Minibinder edits against a ribonuclease P protein

Target, the ribonuclease P protein component from Bdellovibrionales: MESNAPFVLKRNSEFLELKKQGRRFWPTSWLLLNYRHRPEGSIRFGVTASRKVGSAVVRNKLKRWCREFFRDFAKSDRGYGVEINVIFKPIDRGFYKGLSHDEFLKALNRGIETLRKPVSPGRADPARDVSHAPDNSSGR

Starting design, a 77-residue helical minibinder: NEEEEEEFIEELLGGNPNSPLAKLERMVIKAYRELDRAIAKYGADSKEARRVFLKYYPKMPEDNAESFKDHYLDKLQ

Modelled complex:
């Protein structure tokens, strides 16, 4: 439990190495994940939220939400290893102030599920799902 | 706005706005923006939203494609 607690990235060199060595993708239009898997296990995470993202109160809220998320994630999958920078894209002055915890969790959960799941041992395949994507008359 | 978005991408990627990676990030952001606009205007189950989805989905790397698909499917619920 406590021995698997997430480590918070602090040093600029750690962020630069992750930027150089890691992969990037967008779970949604305002959230970017820069990550690499850690074969030795454990969670290491950082948060990038510039002053353009919001006030110190807003930025600290986002950082707190990330800490809580990764603490819970580390408990749910003790062997999983990832180093990840959670990057909030500036939008407008009120966007993150108005962002609900549920909207945040939905985006971050989607991102983490994408990077931790093996694709298709008999499950949703992007090509197969596209072929079943609805037109406006039939599917949901 | 687009100017602030370009500044963000430049800062993120070290100042080369024409790199293949910068172009990819801009395309993905554009895809989400267009899809969300079509959903808001025509509904998630509209052919307009579906056309936007199919326009961008094949162009995305696997991680982005999976997330973009999940985003669209979530709106259909």
């Amino acid at each position: 439990m406590e021995s698997n607690a997430p480590f918070v990235l602090k040093r600029n060199s750690e962020f630069l190495e992750l930027k150089k060595q890691g992969r990037r993708f967008w779970p949604t239009s305002w959230l970017l994940l820069n990550y690499r898997h850690r074969p030795e296990g454990s969670i290491r995470f950082g948060v990038t939220a510039s002053r353009k993202v919001g006030s110190a109160v807003v930025r600290n809220k986002l950082k707190r939400w990330c800490r809580e998320f990764f603490r819970d994630f580390a408990k749910s999958d003790r062997g999983y290893g990832v180093e990840i920078n959670v990057i909030f894209k500036p939008i407008d002055r009120g966007f993150y102030k108005g962002l609900s915890h549920d909207e945040f969790l939905k985006a971050l959960n989607r991102g983490i599920e994408t990077l931790r799941k093996p694709v298709s041992p008999g499950r949703a395949d992007p090509a197969r799902d596209v072929s079943h994507a609805p037109d406006n008359s039939s599917g949901r | 706005n687009e100017e602030e978005e370009e500044e963000f991408i430049e800062e993120l990627l070290g100042g080369n706005p024409n790199s293949p990676l910068a172009k990819l990030e801009r395309m993905v952001i554009k895809a989400y923006r267009e899809l969300d606009r079509a959903i808001a205007k025509y509904g998630a189950d509209s052919k307009e939203a579906r056309r936007v989805f199919l326009k961008y989905y094949p162009k995305m790397p696997e991680d982005n494609a999976e997330s973009f698909k999940d985003h669209y499917l979530d709106k259909l619920q």

The site centres on the target stretch from Arg23 to Ser29, a strand and loop presenting the aromatic Phe25 and Trp26. Basic target residues surround it, including Lys52, Lys89 and Arg110. All structures and binding outcomes here are computed, not measured.

Each step is compared with the baseline, the best design so far, and its edits are discarded unless stated otherwise. Residues belong to the binder unless labelled as the target's.

Step 1. Glu25Lys + Ser46Ala. Glu25, in helix 2, forms a salt bridge with target Arg24 and hydrogen-bonds to target Trp26; loop residue Ser46 has no lasting contact. Predicted binding is greatly reduced, and no reliable pose emerges. A likely cause is the positive charge placed against an arginine.

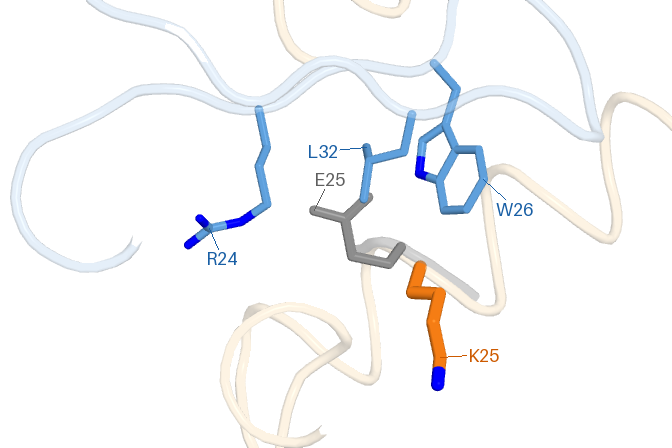
Glu25Lys near target Arg24, Trp26 and Leu32, with the old side chain gray, the new one orange and target residues blue. The close-ups each come from a single predicted structure, whose polar contacts are dashed; the text counts only contacts that most of the models share.

Step 2. Ile29Trp + Asp45His. Ile29, in helix 2, rests against target Trp26 and Lys89, while loop residue Asp45 is off the interface. Computed binding goes down sharply. The binder cannot be placed with confidence, perhaps because an indole crowds a spot that fits isoleucine.

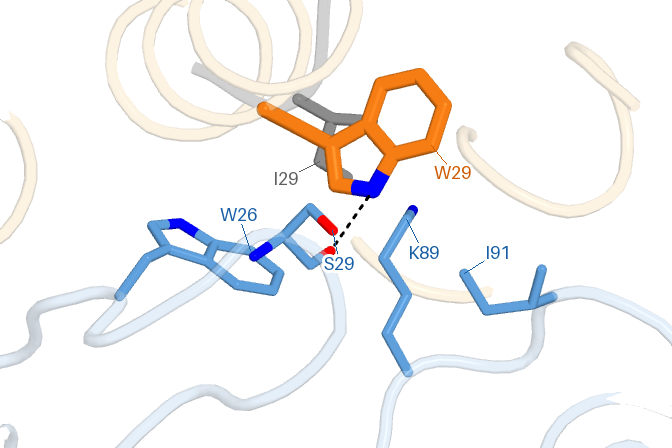
Ile29Trp beside target Trp26, Ser29, Lys89 and Ile91.

Step 3. Glu7Ser + Asp45Glu. Glu7, in helix 1, pairs with target Lys52; Asp45 has no partner. Predicted binding is essentially unchanged. Ser7 gives up the salt bridge, and Glu62 gains a hydrogen bond to the backbone of target Ser120. The bridge seems dispensable, or its loss is offset.

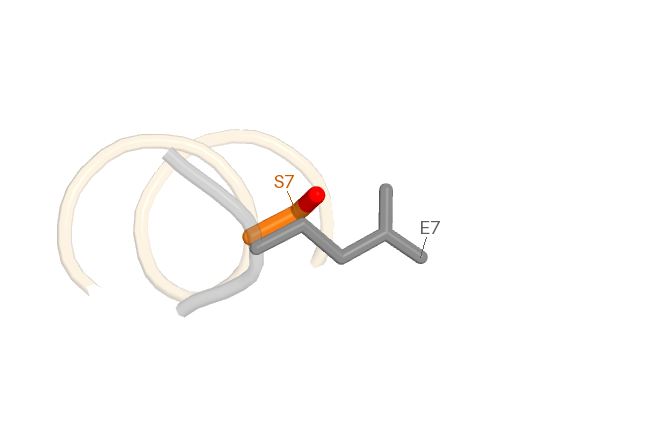
Glu7Ser, with no target residue close enough to draw.

Step 4. Tyr32Gln + Leu76Gln. Tyr32, in helix 2, hydrogen-bonds to the target backbone at Trp26 and Pro27 and lies against target Thr28 and Ser29. Leu76, in helix 4, makes no lasting contact. The pair is expected to reduce affinity. The pose shifts, and Gln32 keeps these contacts except the bond to target Pro27. A flexible amide may support this loop less well than a ring.

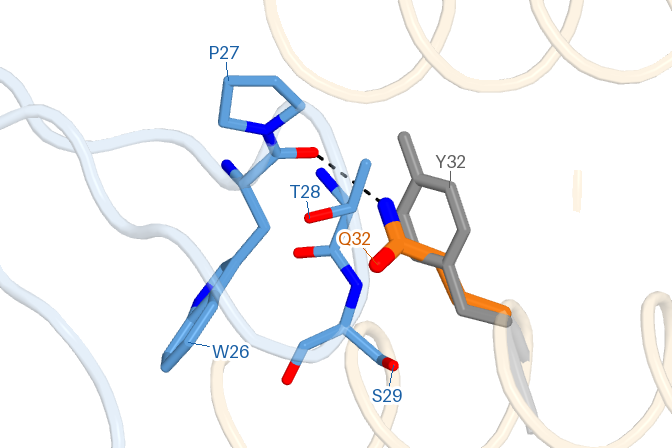
Tyr32Gln along the target loop from Trp26 to Ser29.

Step 5. Leu13His + Tyr32Phe. Leu13, in helix 1, leans on target Arg24, and Tyr32 bonds to the target loop's backbone. Computed binding stays about level. In a shifted pose, His13 hydrogen-bonds to target Arg24, while Phe32 covers target Pro27, Thr28 and Ser29 without hydrogen bonds. Taken with step 4, this suggests the ring matters more than the hydroxyl.

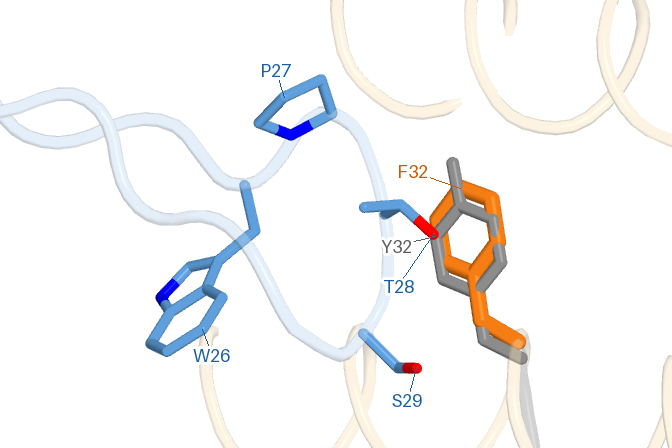
Tyr32Phe with target Trp26, Pro27, Thr28 and Ser29.

Step 6. Ser67Ala + Lys69Arg, both in helix 4. Ser67 sits against target Phe25 and Pro27 and hydrogen-bonds to target Thr114; Lys69 pairs with target Asp129. Predicted binding is improved, and both edits enter the baseline. Ala67 keeps the packing without the hydrogen bond, while Arg69 loses the salt bridge and approaches the like-charged target Lys117. A methyl may suit this nonpolar patch, but the contacts do not readily explain the gain.

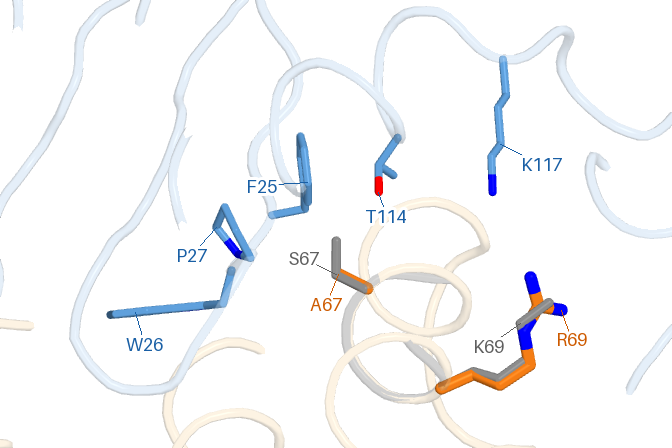
Ser67Ala + Lys69Arg among target Phe25, Pro27, Thr114 and Lys117.

Step 7. Glu5Leu + Leu54Ile. Glu5, in helix 1, lies along target Lys89; Leu54, in helix 3, is off the interface. Computed binding goes down steeply. The binder shifts, Leu5 only grazes target Asn12, and Phe8 leaves target Trp26 and Ile87. An acid near the lysine may help hold helix 1 in register.

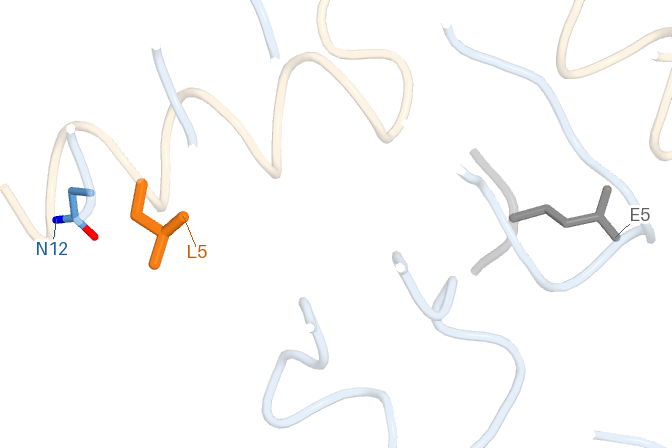
Glu5Leu near target Asn12.

Step 8. Asn1His + Leu76Met. The N-terminal Asn1 just brushes target Ile91, and Leu76 has no target partner. Predicted binding is reduced. His1 makes the same faint contact and Met76 adds none, so the contacts leave the drop unexplained.

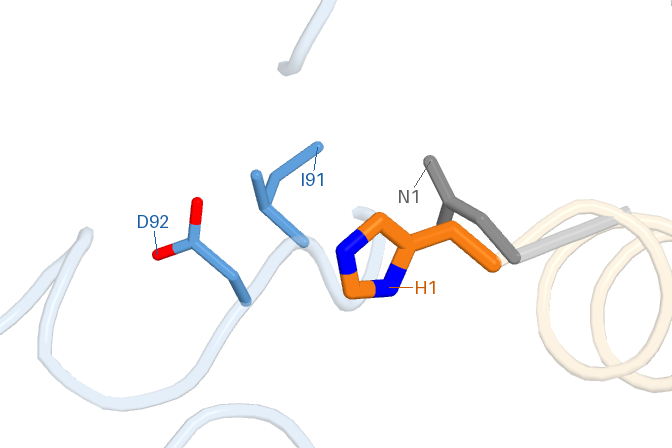
Asn1His beside target Ile91 and Asp92.

Step 9. Glu5Lys + Glu25Leu. Glu5 contacts target Lys89, and Glu25 hydrogen-bonds to target Trp26. These edits are expected to reduce affinity greatly, and they yield no dependable pose. Repulsion between lysines and the loss of a hydrogen-bond acceptor are both plausible causes.

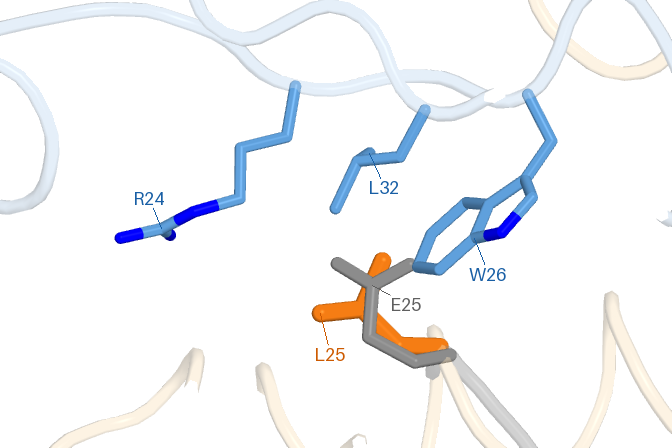
Glu25Leu with target Arg24, Trp26 and Leu32.

Step 10. Pro58Trp + Asp63Val. Pro58, in helix 3, has no lasting contact; Asp63, in helix 4, touches target Phe25 and hydrogen-bonds to target Tyr35. Computed binding goes down. Trp58 reaches target Arg123, and Val63 keeps the packing but cannot accept the hydrogen bond. That loss may outweigh the added contact.

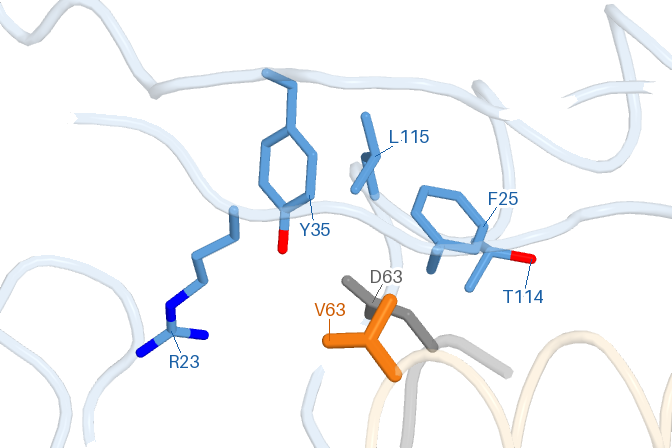
Asp63Val among target Arg23, Phe25 and Tyr35.

Step 11. Phe8Val + Tyr32Phe. Phe8, in helix 1, nestles among target Trp26, Ile87, Lys89 and Pro90; Tyr32 lines the central target loop. Predicted binding is strongly reduced. The pose changes, with Val8 moving to target Asn12 and Leu16 while Phe32 stays on the loop. Since Tyr32Phe is tolerated in step 5, losing the large anchor at position 8 is the likelier cause.

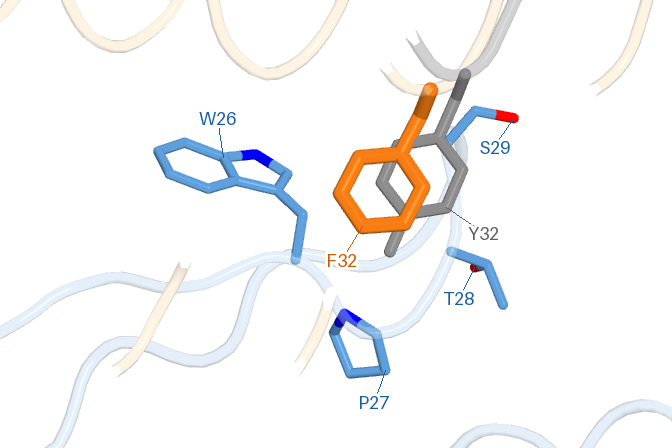
Tyr32Phe against target residues Trp26 to Ser29.

Step 12. Leu12Ala + Glu62Lys. Leu12, in helix 1, meets target Leu32 and bonds through its backbone to target Lys19. Glu62, in helix 4, bonds to the backbone of target Ser120 and touches target Arg123. Computed binding goes far down. In a shifted pose, Ala12 hardly reaches its partners and Lys62 lies on target Val119. Lost hydrophobic bulk and a reversed charge near arginine could each contribute.

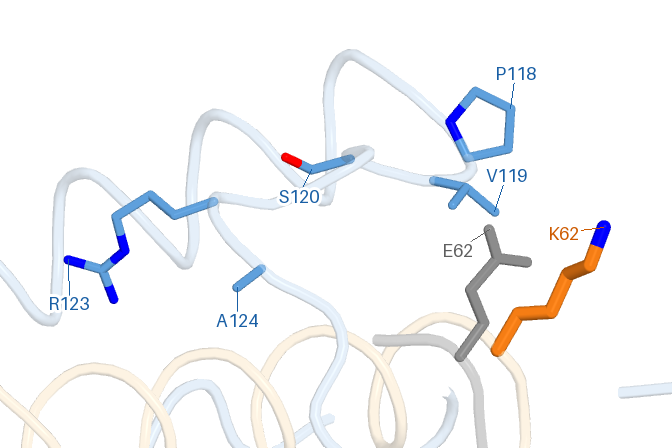
Glu62Lys near target Val119, Ser120 and Arg123.

Step 13. Glu66Asp + His71Phe, both in helix 4. Glu66 pairs with target Lys117, and His71 only skims target Thr28 and Arg110. The combination is expected to enhance affinity and joins the baseline. Asp66 now forms a salt bridge with target Arg123, and Phe71 settles against target Arg110. An aromatic face on arginine is often favorable, though either edit could supply the gain.

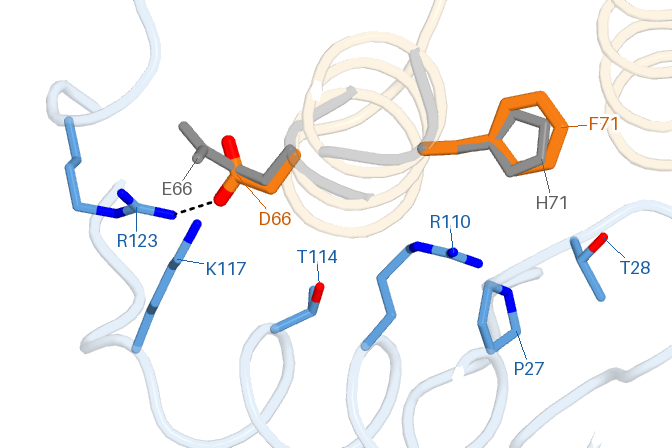
Glu66Asp + His71Phe with target Thr28, Arg110, Lys117 and Arg123.

Step 14. Leu12Phe + Tyr72Leu. Leu12 contacts target Lys19, Arg24 and Leu32; Tyr72, in helix 4, has no lasting partner. Predicted binding is reduced. Phe12 keeps those contacts and adds target Ile87, but Glu62 loses target Val119 and Arg123. The larger ring may fit less well, or Tyr72 may support the binder's fold.

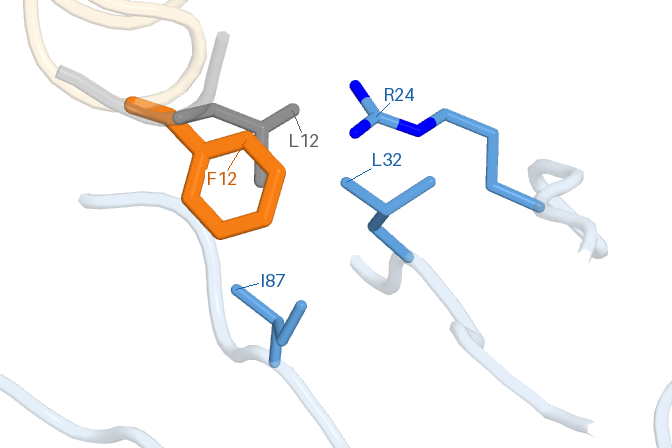
Leu12Phe beside target Arg24, Leu32 and Ile87.

Step 15. Pro58Gln + Ala67Lys. Pro58 is off the interface, whereas Ala67 sits against target Phe25. Computed binding goes down heavily, with no trustworthy pose. A long, charged side chain probably cannot fit where serine and alanine do.

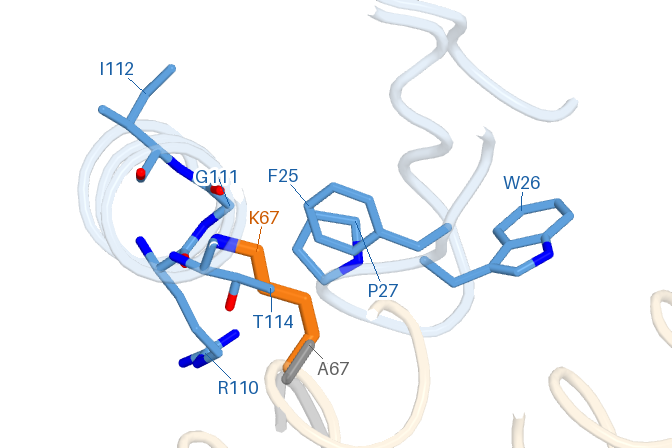
Ala67Lys among target Phe25, Pro27, Arg110 and Thr114.

Step 16. Glu5Asp + Leu21Glu. In this baseline Glu5 both lies against target Lys89 and forms a salt bridge with it; Leu21, in helix 2, grazes target Arg24. Predicted binding is improved, and both edits are carried forward. Asp5 keeps the bridge, Glu21 remains marginal, and Phe8 gains target Leu32. The shorter acid may seat helix 1 better, or the extra negative charge may suit this basic surface.

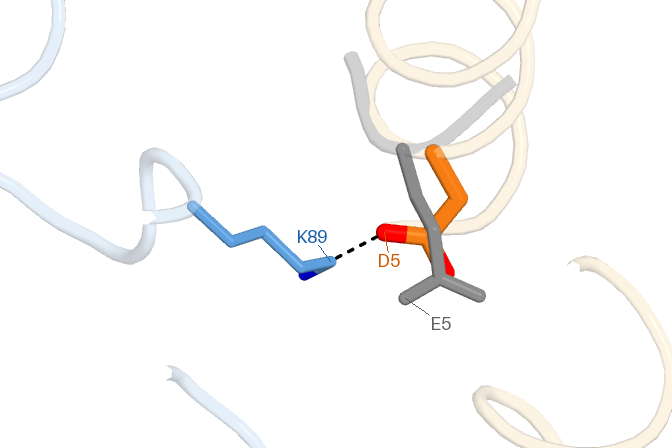
Glu5Asp beside target Lys89.

Step 17. Leu13Glu + Ile29Trp. Leu13 lightly touches target Lys19 and Arg24, and Ile29 rests on target Trp26 and Lys89. The pair is expected to reduce affinity sharply, even though Glu13 gains a salt bridge to target Arg24 and Trp29 retains both partners. Phe8 loses target Leu32, and Glu62 its bond to target Ser120. Together with step 2, this suggests tryptophan is too bulky here.

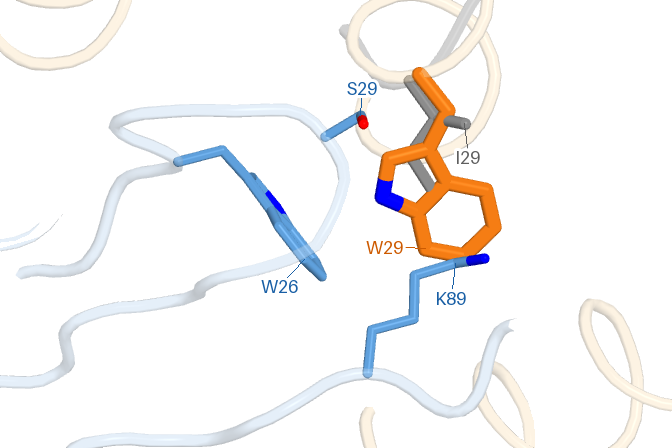
Ile29Trp with target Trp26, Ser29 and Lys89.

Step 18. Glu25Asp + Val28Thr. Glu25 engages target Arg24 and Trp26, and its helix 2 neighbour Val28 lies on the same tryptophan. Predicted binding is greatly reduced. Both new residues keep these partners, although Phe8 loses target Leu32 and Leu12 loses target Arg24. The contacts hardly explain so large a drop; a shorter reach or a hydroxyl against the indole may be costly.

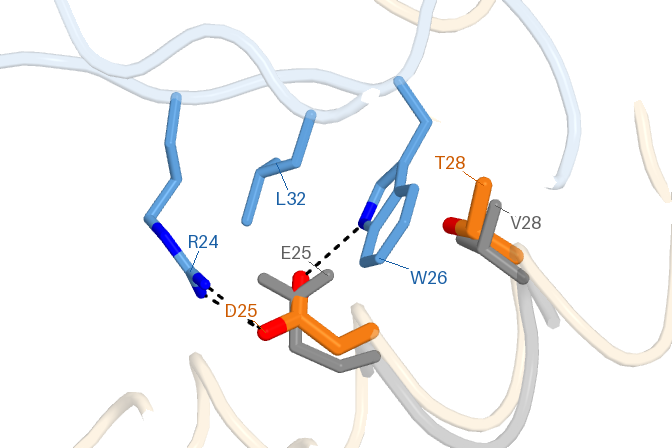
Glu25Asp + Val28Thr near target Arg24, Trp26 and Leu32.

Step 19. Glu7Ala + Phe71Gln. Glu7 pairs with target Lys52, and Phe71 lies against target Thr28 and Arg110. Computed binding goes down steeply. The pose moves, Ala7 has no partner, and Gln71 only brushes target Ser29. Because step 3 tolerates losing Glu7, the missing ring is the stronger suspect.

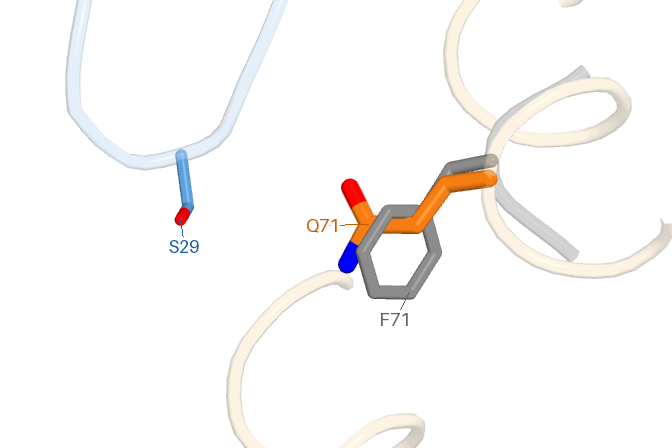
Phe71Gln near target Ser29.

The best design is the baseline from step 16, carrying Glu5Asp + Leu21Glu + Glu66Asp + Ser67Ala + Lys69Arg + His71Phe. Its predicted binding is much improved over the start, and its interface is modelled with confidence.

Final sequence: NEEEDEEFIEELLGGNPNSPEAKLERMVIKAYRELDRAIAKYGADSKEARRVFLKYYPKMPEDNADAFRDFYLDKLQ

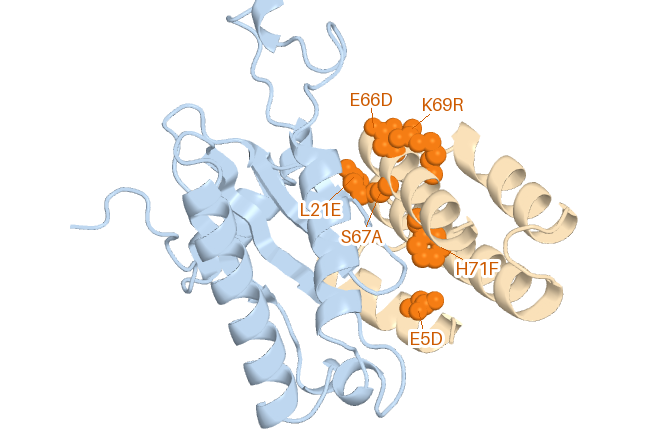
The whole final complex, with the target pale blue, the binder pale orange and side chains that differ from the start as orange spheres.

The predictions favor a binder that surrounds target Trp26 and Phe25 with closely sized nonpolar side chains: phenylalanine at 8, valine at 28, isoleucine at 29 and a small residue such as alanine at 67. Leucine at 12 covers target Leu32, and aromatic rings at 32 and 71 meet the central target loop and target Arg110. Around this core they favor acids: Asp5 toward target Lys89, Glu25 toward target Arg24 and Trp26, and Asp63 toward target Arg23 and Tyr35. Asn64, Asp70 and Asp74 also make contacts but are untested.

The predictions argue against lysine at 5, 25, 62 or 67, tryptophan at 29, smaller side chains at 8 or 12, and glutamine in place of the rings at 32 or 71. Even conservative edits beside target Trp26 call for care. Since all edits come in pairs, each single-position preference remains an inference.